# Design review: a minibinder against CheW

The target is the chemotaxis protein CheW from Paenibacillaceae.

Target sequence: MLLEQTQFIEFQIDQERYAFYIEDVQEIIKIQVLKQFPHAIPYVKGVINLRGQIVPVVSLRGLFHYREVEPTKDTRIIFVNHNNSIIGVIVDEVQRVASFSTIQPPPEKVGDMKGSTFVGIGVAEDGLVAIIRIGQIL

Starting binder sequence: MTEKEKQFVEAIEELDEDDSVKSYISYFLLLLRNGAEEQFIEVVKELPNGDKVLEIYKRVFGV

A model of the two together, with the target as the first chain:
């Protein structure tokens, strides 16, 4: 029995490493064509019908103020559940299921973003991973 | 969820005639939680039975 190991889904935006708690993730799919509404919030790219529910899909690049790019074969939508609400999150690439030996408090800044945007910083063998919960971004 | 969000969701789930607006609950919550009231109203107006959703919204959130 493995105790105390919290697992994460690690992904990338512009080669910067991020993670969601695995318990927040419902599923991951390849990017699809989305239904759009007029006057949408800029980072809301549209909606998708996920098994009868109309789920909004947001661009994490847009939320983090990166330049938008064209989808590639690696582009994914991560569906996260928070407070009984489902949101699809577009990311550049999903890397792995990860555990971190140490989770540090977020610094004052992570790149151009305030550290309070992040839950913490996961320490991996090959670098640092910014840990996010969707409720702290949206 | 906040208490008002729970009331909003419960009232929508009690609608009996047409389920189309029920499938939009996650999108409605996203818009409302992000202060996008104008966009919420525009989305609701495009949906069948959207007037019922708008009525519930006004009642629950006091607008």
């Amino acid at each position: 029995m493995l105790l105390e190991q919290t697992q994460f889904i690690e992904f990338q935006i512009d080669q910067e490493r991020y993670a969601f708690y695995i318990e927040d993730v419902q599923e991951i799919i390849k990017i699809q064509v989305l239904k759009q509404f007029p006057h949408a919030i800029p980072y809301v790219k549209g909606v998708i019908n996920l098994r009868g529910q109309i789920v909004p899909v947001v661009s994490l690049r847009g939320l983090f103020h990166y330049r938008e790019v064209e989808p590639t074969k690696d582009t994914r939508i991560i569906f996260v559940n928070h407070n009984n609400s489902i949101i699809g999150v577009i990311v550049d690439e999903v890397q792995r299921v990860a555990s971190f030996s140490t989770i540090q408090p977020p610094p004052e800044k992570v790149g151009d973003m305030k550290g309070s945007t992040f839950v913490g910083i996961g320490v991996a063998e090959d670098g640092l991973v910014a840990i996010i919960r969707i409720g702290q971004i949206l | 969820m906040t208490e008002k969000e729970k009331q909003f969701v419960e009232a929508i789930e009690e609608l009996d005639e047409d389920d189309s607006v029920k499938s939009y609950i996650s999108y409605f919550l996203l818009l409302l939680r992000n202060g996008a009231e104008e966009q919420f109203i525009e989305v609701v107006k495009e949906l069948p039975n959207g007037d019922k959703v708008l009525e519930i919204y006004k009642r629950v959130f006091g607008v």

All structures and binding changes here are computed predictions, with no measurement to confirm them.

## Helix 3 at the target's His39 loop, and helix 2 beside its strands

The first edit to the binder is p.Gln39Met. In the starting design, which serves as the baseline, this helix 3 glutamine rests against target His39 and hydrogen-bonds to its backbone. The variant is predicted to bind the target less avidly than the baseline. Its pose is too uncertain to read, but methionine cannot reproduce the amide's hydrogen bond, which may explain the loss.

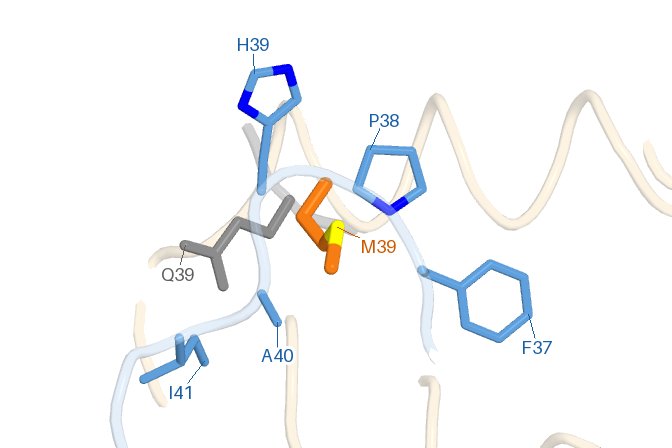
The p.Gln39Met site, with the old side chain gray, the new one orange and target residues Phe37 through Ile41 blue. Here and below, any dashes link polar atoms that lie close in one sampled model; only those that persist from model to model count as bonds in the text.

The edit p.Ser26Tyr replaces a helix 2 serine that hydrogen-bonds to the backbone of target Ile86. Should it be adopted, the target is expected to be held far more weakly. No reliable complex emerges. A serine that reaches the target's backbone sits close to it, probably too close to leave room for a ring.

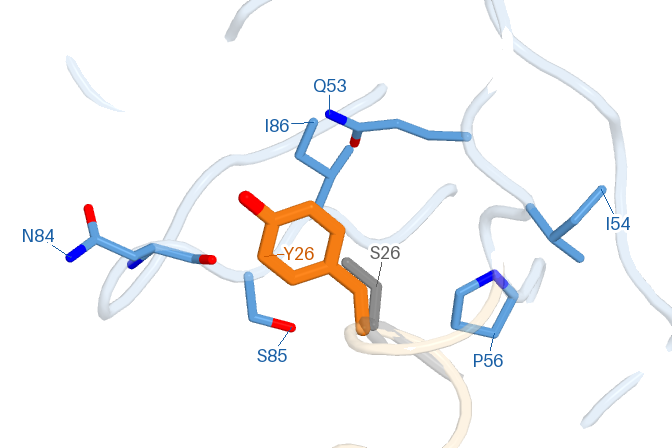
The p.Ser26Tyr variant laid onto the earlier pose, near target Ile54, Ser85 and Ile86.

The next variant combines p.Ser23Ala, p.Tyr24Phe and p.Gln39Lys. Binder Ser23 shares a backbone hydrogen bond with target Ile54, binder Tyr24 lies against target Phe37 and Ile54, and binder Gln39 engages target His39. The variant is one to drop, as it is predicted to bind worse. Its placement is unresolved. Losing the tyrosine hydroxyl or the glutamine amide could matter, but the three effects cannot be separated.

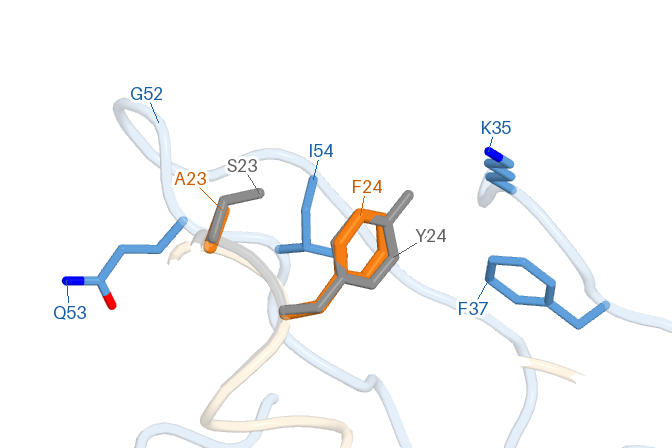
The edits p.Tyr24Phe and p.Ser23Ala overlaid on the earlier pose, with target Lys35, Phe37 and Ile54.

## Helix 2 along target Ile41, Tyr43 and Pro56

The edit p.Leu31Trp enlarges a helix 2 leucine that touches target Ile41. The predicted effect on affinity is strongly detrimental. The tryptophan's contacts cannot be assigned, but both residues are hydrophobic, so excess bulk is the likelier problem.

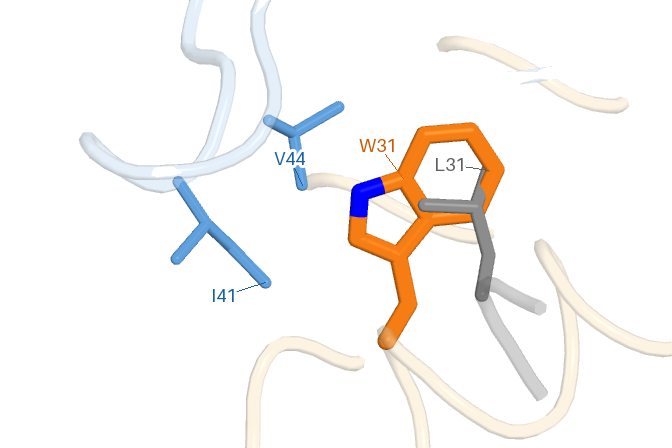
The p.Leu31Trp site beside target Ile41 and Val44.

The neighbouring leucine, changed by p.Leu30Ile, sits on target Pro56. Modelling suggests that the binder loses affinity with this edit, and it yields no dependable pose. The two side chains are isomers, which points to shape: isoleucine branches next to the backbone, where it may fit this surface less well and is less favourable to a helix.

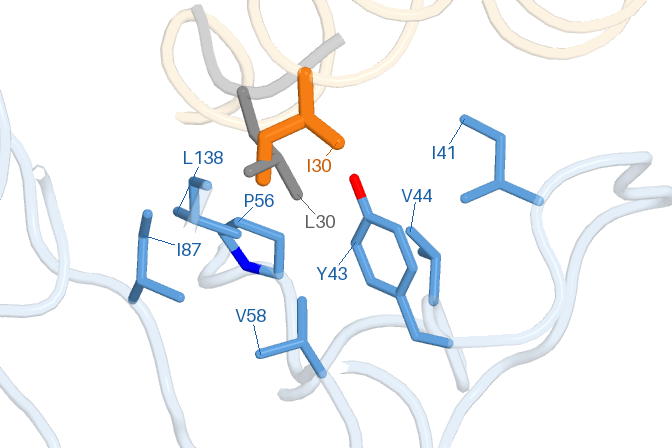
The p.Leu30Ile site among target Val44, Pro56, Val58 and Ile87.

The pair p.Leu30Gln and p.Glu42Pro changes the same leucine over target Pro56 and a helix 3 glutamate against target His39. With both applied, predicted binding is greatly reduced. The binder cannot be placed with confidence. A polar amide on a hydrophobic patch and a proline within a helix are both plausible causes.

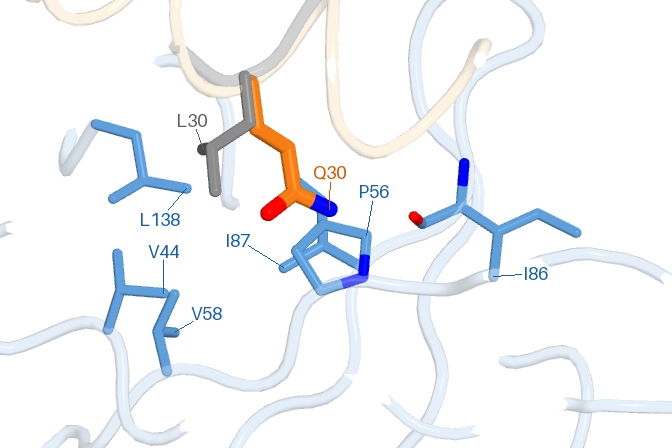
The edit p.Leu30Gln superimposed on the earlier pose, facing target Val44, Pro56 and Ile87.

Another variant joins p.Ser23Ala to p.Asn34Leu. The serine bonds through its backbone to target Ile54, and the asparagine, further along helix 2, hydrogen-bonds to target Tyr43. This variant is predicted to bind more avidly than the baseline, and both edits are carried forward.

Binder Ala23 keeps the backbone bond, while binder Leu34 settles against target Ile41 and Tyr43. Elsewhere, binder Met1 gains a backbone hydrogen bond to target Asn83 and touches Asn84, and binder Leu31 loses its contact with target Ile41. Trading a polar contact for nonpolar burial plausibly helps, as may alanine's preference for helices, but neither edit is tested alone.

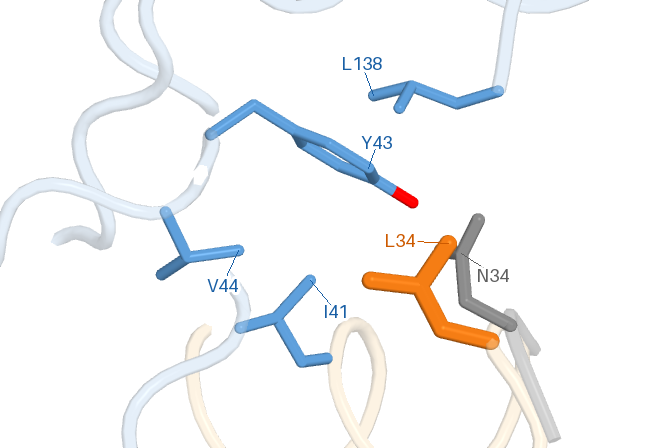
The p.Asn34Leu site with target Ile41, Tyr43, Val44 and Leu138.

## Around target Phe37

The edit p.Tyr24Trp exchanges the helix 2 ring that lies against target Phe37 and Ile54. Should it be adopted, the target is expected to be held about equally tightly, so the baseline keeps tyrosine. Tryptophan touches the same residues, while binder Gln39 picks up target Ala40 and binder Met1 lets go of target Asn84. The site seems to accept either ring without rewarding the extra surface.

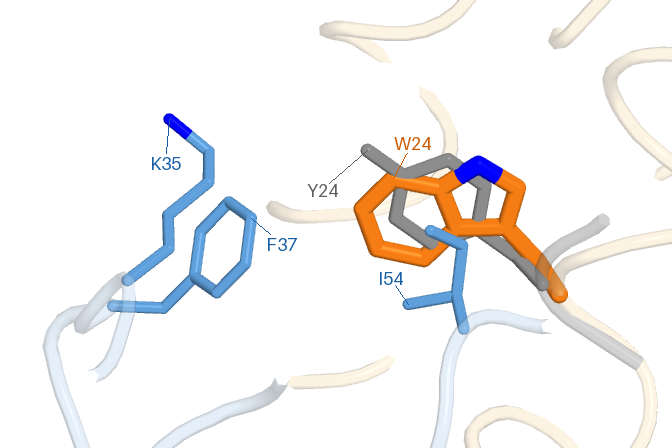
The p.Tyr24Trp site next to target Lys35, Phe37 and Ile54.

The edits p.Tyr27Lys and p.Glu46Leu come together. The helix 2 tyrosine spans target Phe37, Val47 and Pro56, and the helix 3 glutamate leans on target Phe37 and Pro38. This variant is a drop, with far worse predicted binding. There is no trustworthy pose to inspect. Putting a charge where a ring covers hydrophobic residues is probably costly, although the helix 3 edit may contribute.

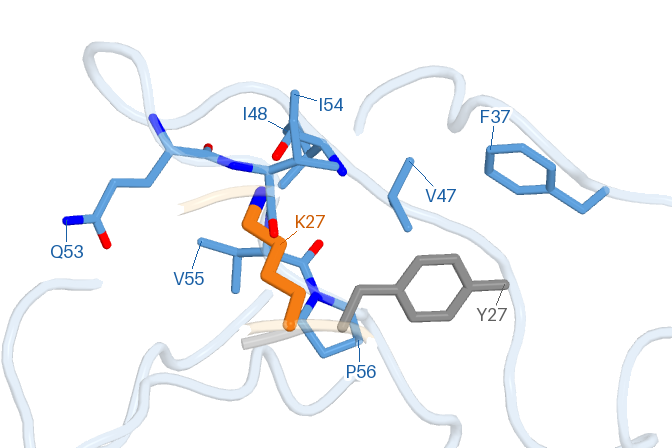
The edit p.Tyr27Lys laid onto the earlier pose, with target Phe37, Val47 and Pro56.

In helix 3, p.Val43Trp replaces a valine in contact with target Phe37. The expected effect on affinity is severely detrimental. The new contacts are unknown, but an indole may simply not fit the space that valine fills between the binder and the target's ring.

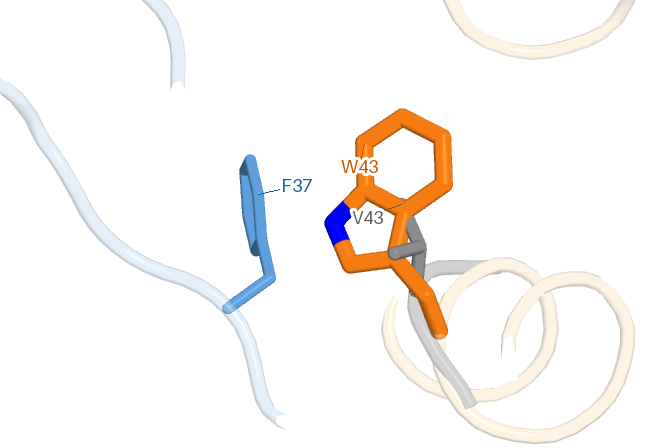
The p.Val43Trp site and target Phe37.

## The hydrophobic surface around target Val44

One variant carries p.Glu5Thr, p.Leu34Phe and p.Glu46Arg. Binder Glu5, in helix 1, only grazes target Asn83; binder Leu34 covers target Ile41 and Tyr43; and binder Glu46 meets target Phe37 and Pro38. Modelling suggests a large loss of affinity and leaves the complex ill defined. The bulkier ring or the charge reversal could be responsible, though no single edit can be blamed.

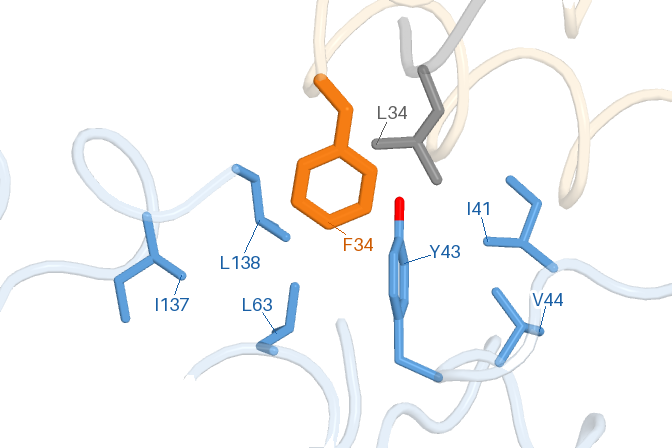
The p.Leu34Phe site near target Ile41, Tyr43, Val44 and Leu138.

The edit p.Leu30Tyr alters a leucine that, in the current baseline, touches target Val44 as well as Pro56. With it applied, binding is predicted to fall sharply. No convincing pose results. Tyrosine may push its hydroxyl into a nonpolar patch that offers neither room nor a hydrogen-bond partner for it.

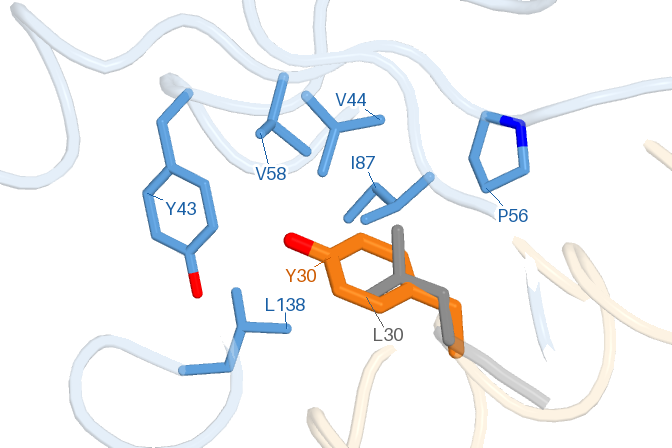
The p.Leu30Tyr site with target Val44, Pro56, Val58 and Ile87.

The edit p.Leu34Tyr replaces the leucine resting on target Ile41 and Tyr43. The variant is expected to bind far less avidly than the baseline. Its contacts are unresolved. Taken with the variant containing p.Leu34Phe, it suggests that a compact aliphatic side chain suits this spot better than a rigid ring.

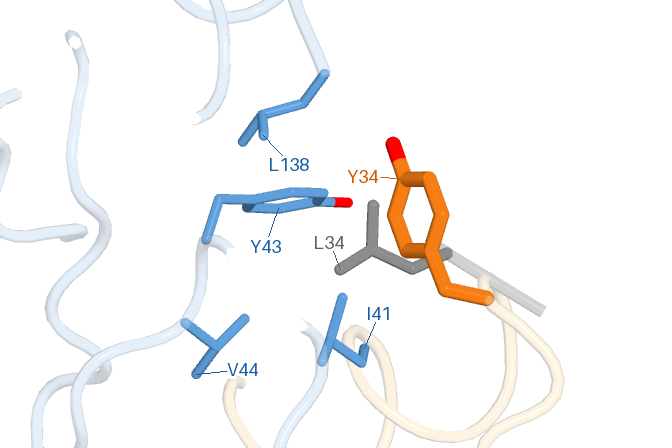
The p.Leu34Tyr site beside target Ile41, Tyr43 and Val44.

The edits p.Glu5Arg, p.Tyr27Arg and p.Leu31Phe are made together. The glutamate brushes target Asn83, the tyrosine covers target Phe37, Val47 and Pro56, and the leucine has no persistent target contact. Should these be adopted, the target is expected to be held much more weakly. The binding mode is uncertain. This is again a cation in place of binder Tyr27, consistent with a need for the ring, though the accompanying edits cloud that inference.

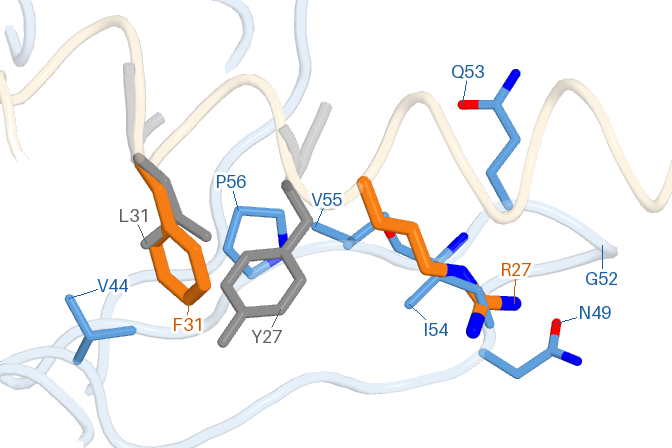
The edits p.Tyr27Arg and p.Leu31Phe overlaid on the earlier pose, near target Val44, Ile54 and Pro56.

## Helix 2 against target Asn83 to Ile87

The edit p.Ser26Asn changes the serine bonded to the backbone of target Ile86. The variant is a keeper: it is predicted to bind better and becomes the baseline. Asparagine retains that hydrogen bond and adds close contact with target Ser85 and Ile86. A modestly larger polar group appears to fill space that cannot take tyrosine.

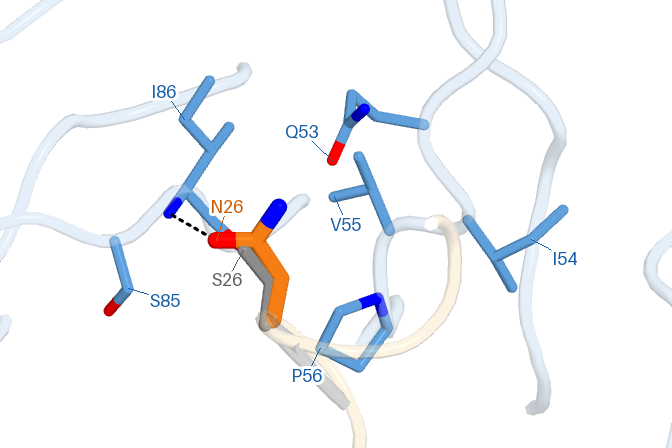
The p.Ser26Asn site with target Ile54, Ser85 and Ile86.

The edit p.Arg33Pro removes a helix 2 arginine that lies along target Asn83 and hydrogen-bonds to that residue's backbone and to target Ser85. The computed effect on affinity is highly detrimental. No pose can be trusted. Proline cannot supply those bonds and tends to distort helices, and either could account for the result.

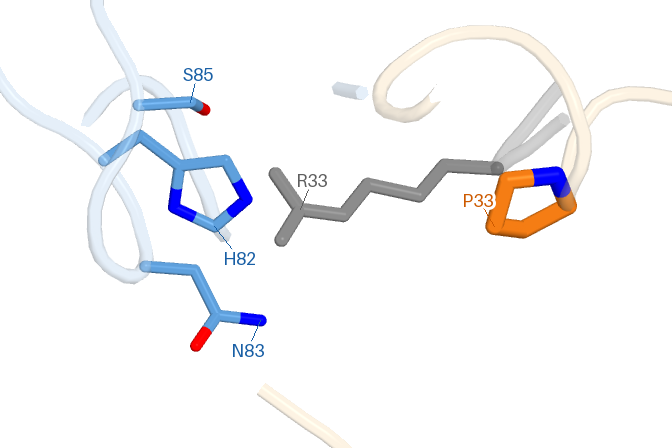
The p.Arg33Pro variant laid onto the earlier pose, beside target His82, Asn83 and Ser85.

The next variant brings together p.Leu29Phe, p.Arg33Ile and p.Glu42Ile. The leucine makes marginal contact with target Ser85, the arginine bonds to target Asn83 and Ser85, and the glutamate touches target Pro38 and His39, hydrogen-bonding to the latter. Modelling suggests that the binder loses much of its affinity, with no clear bound arrangement. Lost hydrogen bonds are a reasonable explanation, although crowding by the new ring is also possible.

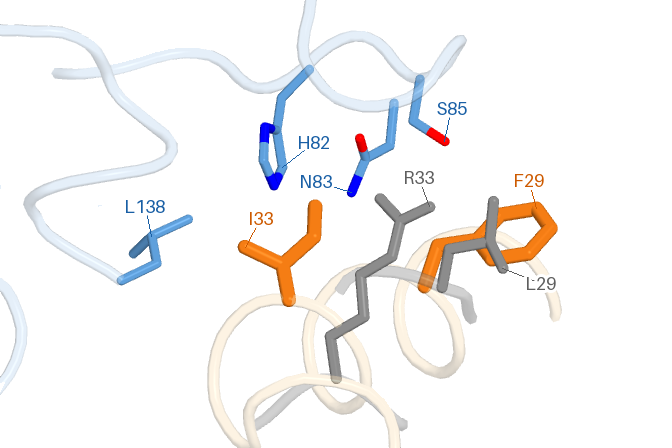
The p.Arg33Ile and p.Leu29Phe sites with target His82, Asn83, Ser85 and Leu138.

The edits p.Glu17Gly, p.Ala23Ser and p.Leu30Phe form one variant. The glutamate sits in a binder loop with no lasting target contact, the alanine shares a backbone bond with target Ile54, and the leucine touches target Val44 and Pro56. With these applied, predicted binding is enhanced, and all three are kept.

The restored binder Ser23 maintains the backbone bond, and binder Phe30 reaches target Val58 and Ile87 as well as Val44 and Pro56. Binder Asn26 gains a hydrogen bond to the backbone of target Ile54 but no longer nestles against Ile86, and binder Met1 loses its bond to target Asn83 and its packing against Asn84. Phenylalanine plausibly fills the hydrophobic patch without the burden of tyrosine's hydroxyl, but its contribution is not isolated.

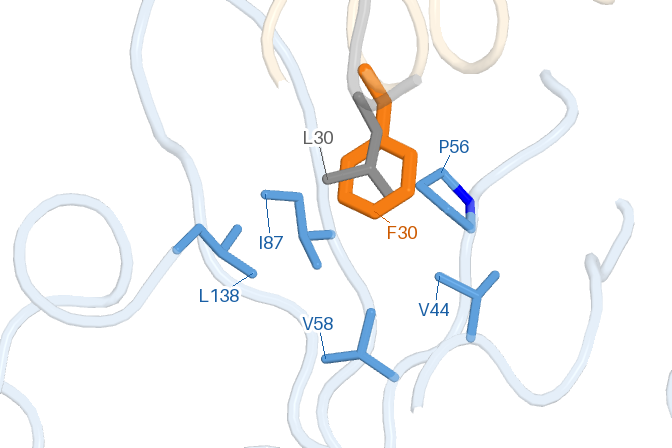
The p.Leu30Phe site among target Val44, Pro56, Val58 and Ile87.

## The whole interface

That variant is the best overall and is predicted to bind far better than the starting design, from which it differs by p.Glu17Gly, p.Ser26Asn, p.Leu30Phe and p.Asn34Leu.

Final binder sequence: MTEKEKQFVEAIEELDGDDSVKSYINYFLFLLRLGAEEQFIEVVKELPNGDKVLEIYKRVFGV

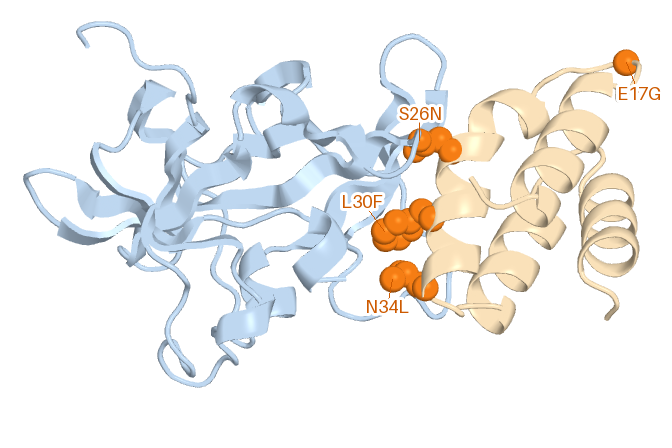
The final complex, with the target pale blue, the binder pale orange and side chains that differ from the start as orange spheres.

The predictions favour a binder whose helix 2 lays nonpolar surface across the target's hydrophobic face. Binder Tyr27 covers target Phe37, Val47 and Pro56, and binder Phe30 covers target Val44, Pro56, Val58 and Ile87. Target Phe37 is further enclosed by binder Val43, Glu46 and an aromatic residue at position 24, where tyrosine and tryptophan fare alike. Leucine is favoured over rings at binder position 34, although its earlier contacts are not evident in the final model.

Around that core, the predictions favour hydrogen bonds to the target's backbone. Binder position 23 pairs with target Ile54 through its main chain, as either serine or alanine. A small polar side chain, preferably asparagine, suits binder position 26, where it bridges target Ile54 and Ile86. Binder Arg33 supplies the long polar reach to target Asn83 and Ser85.

On the evidence of single edits, the predictions argue against tyrosine at binder positions 26, 30 and 34, tryptophan at 31 and 43, isoleucine at 30, proline at 33 and methionine at 39. Combined edits suggest, less firmly, avoiding a positive charge at binder position 27, a polar amide at 30, and replacement of the glutamates at 42 and 46.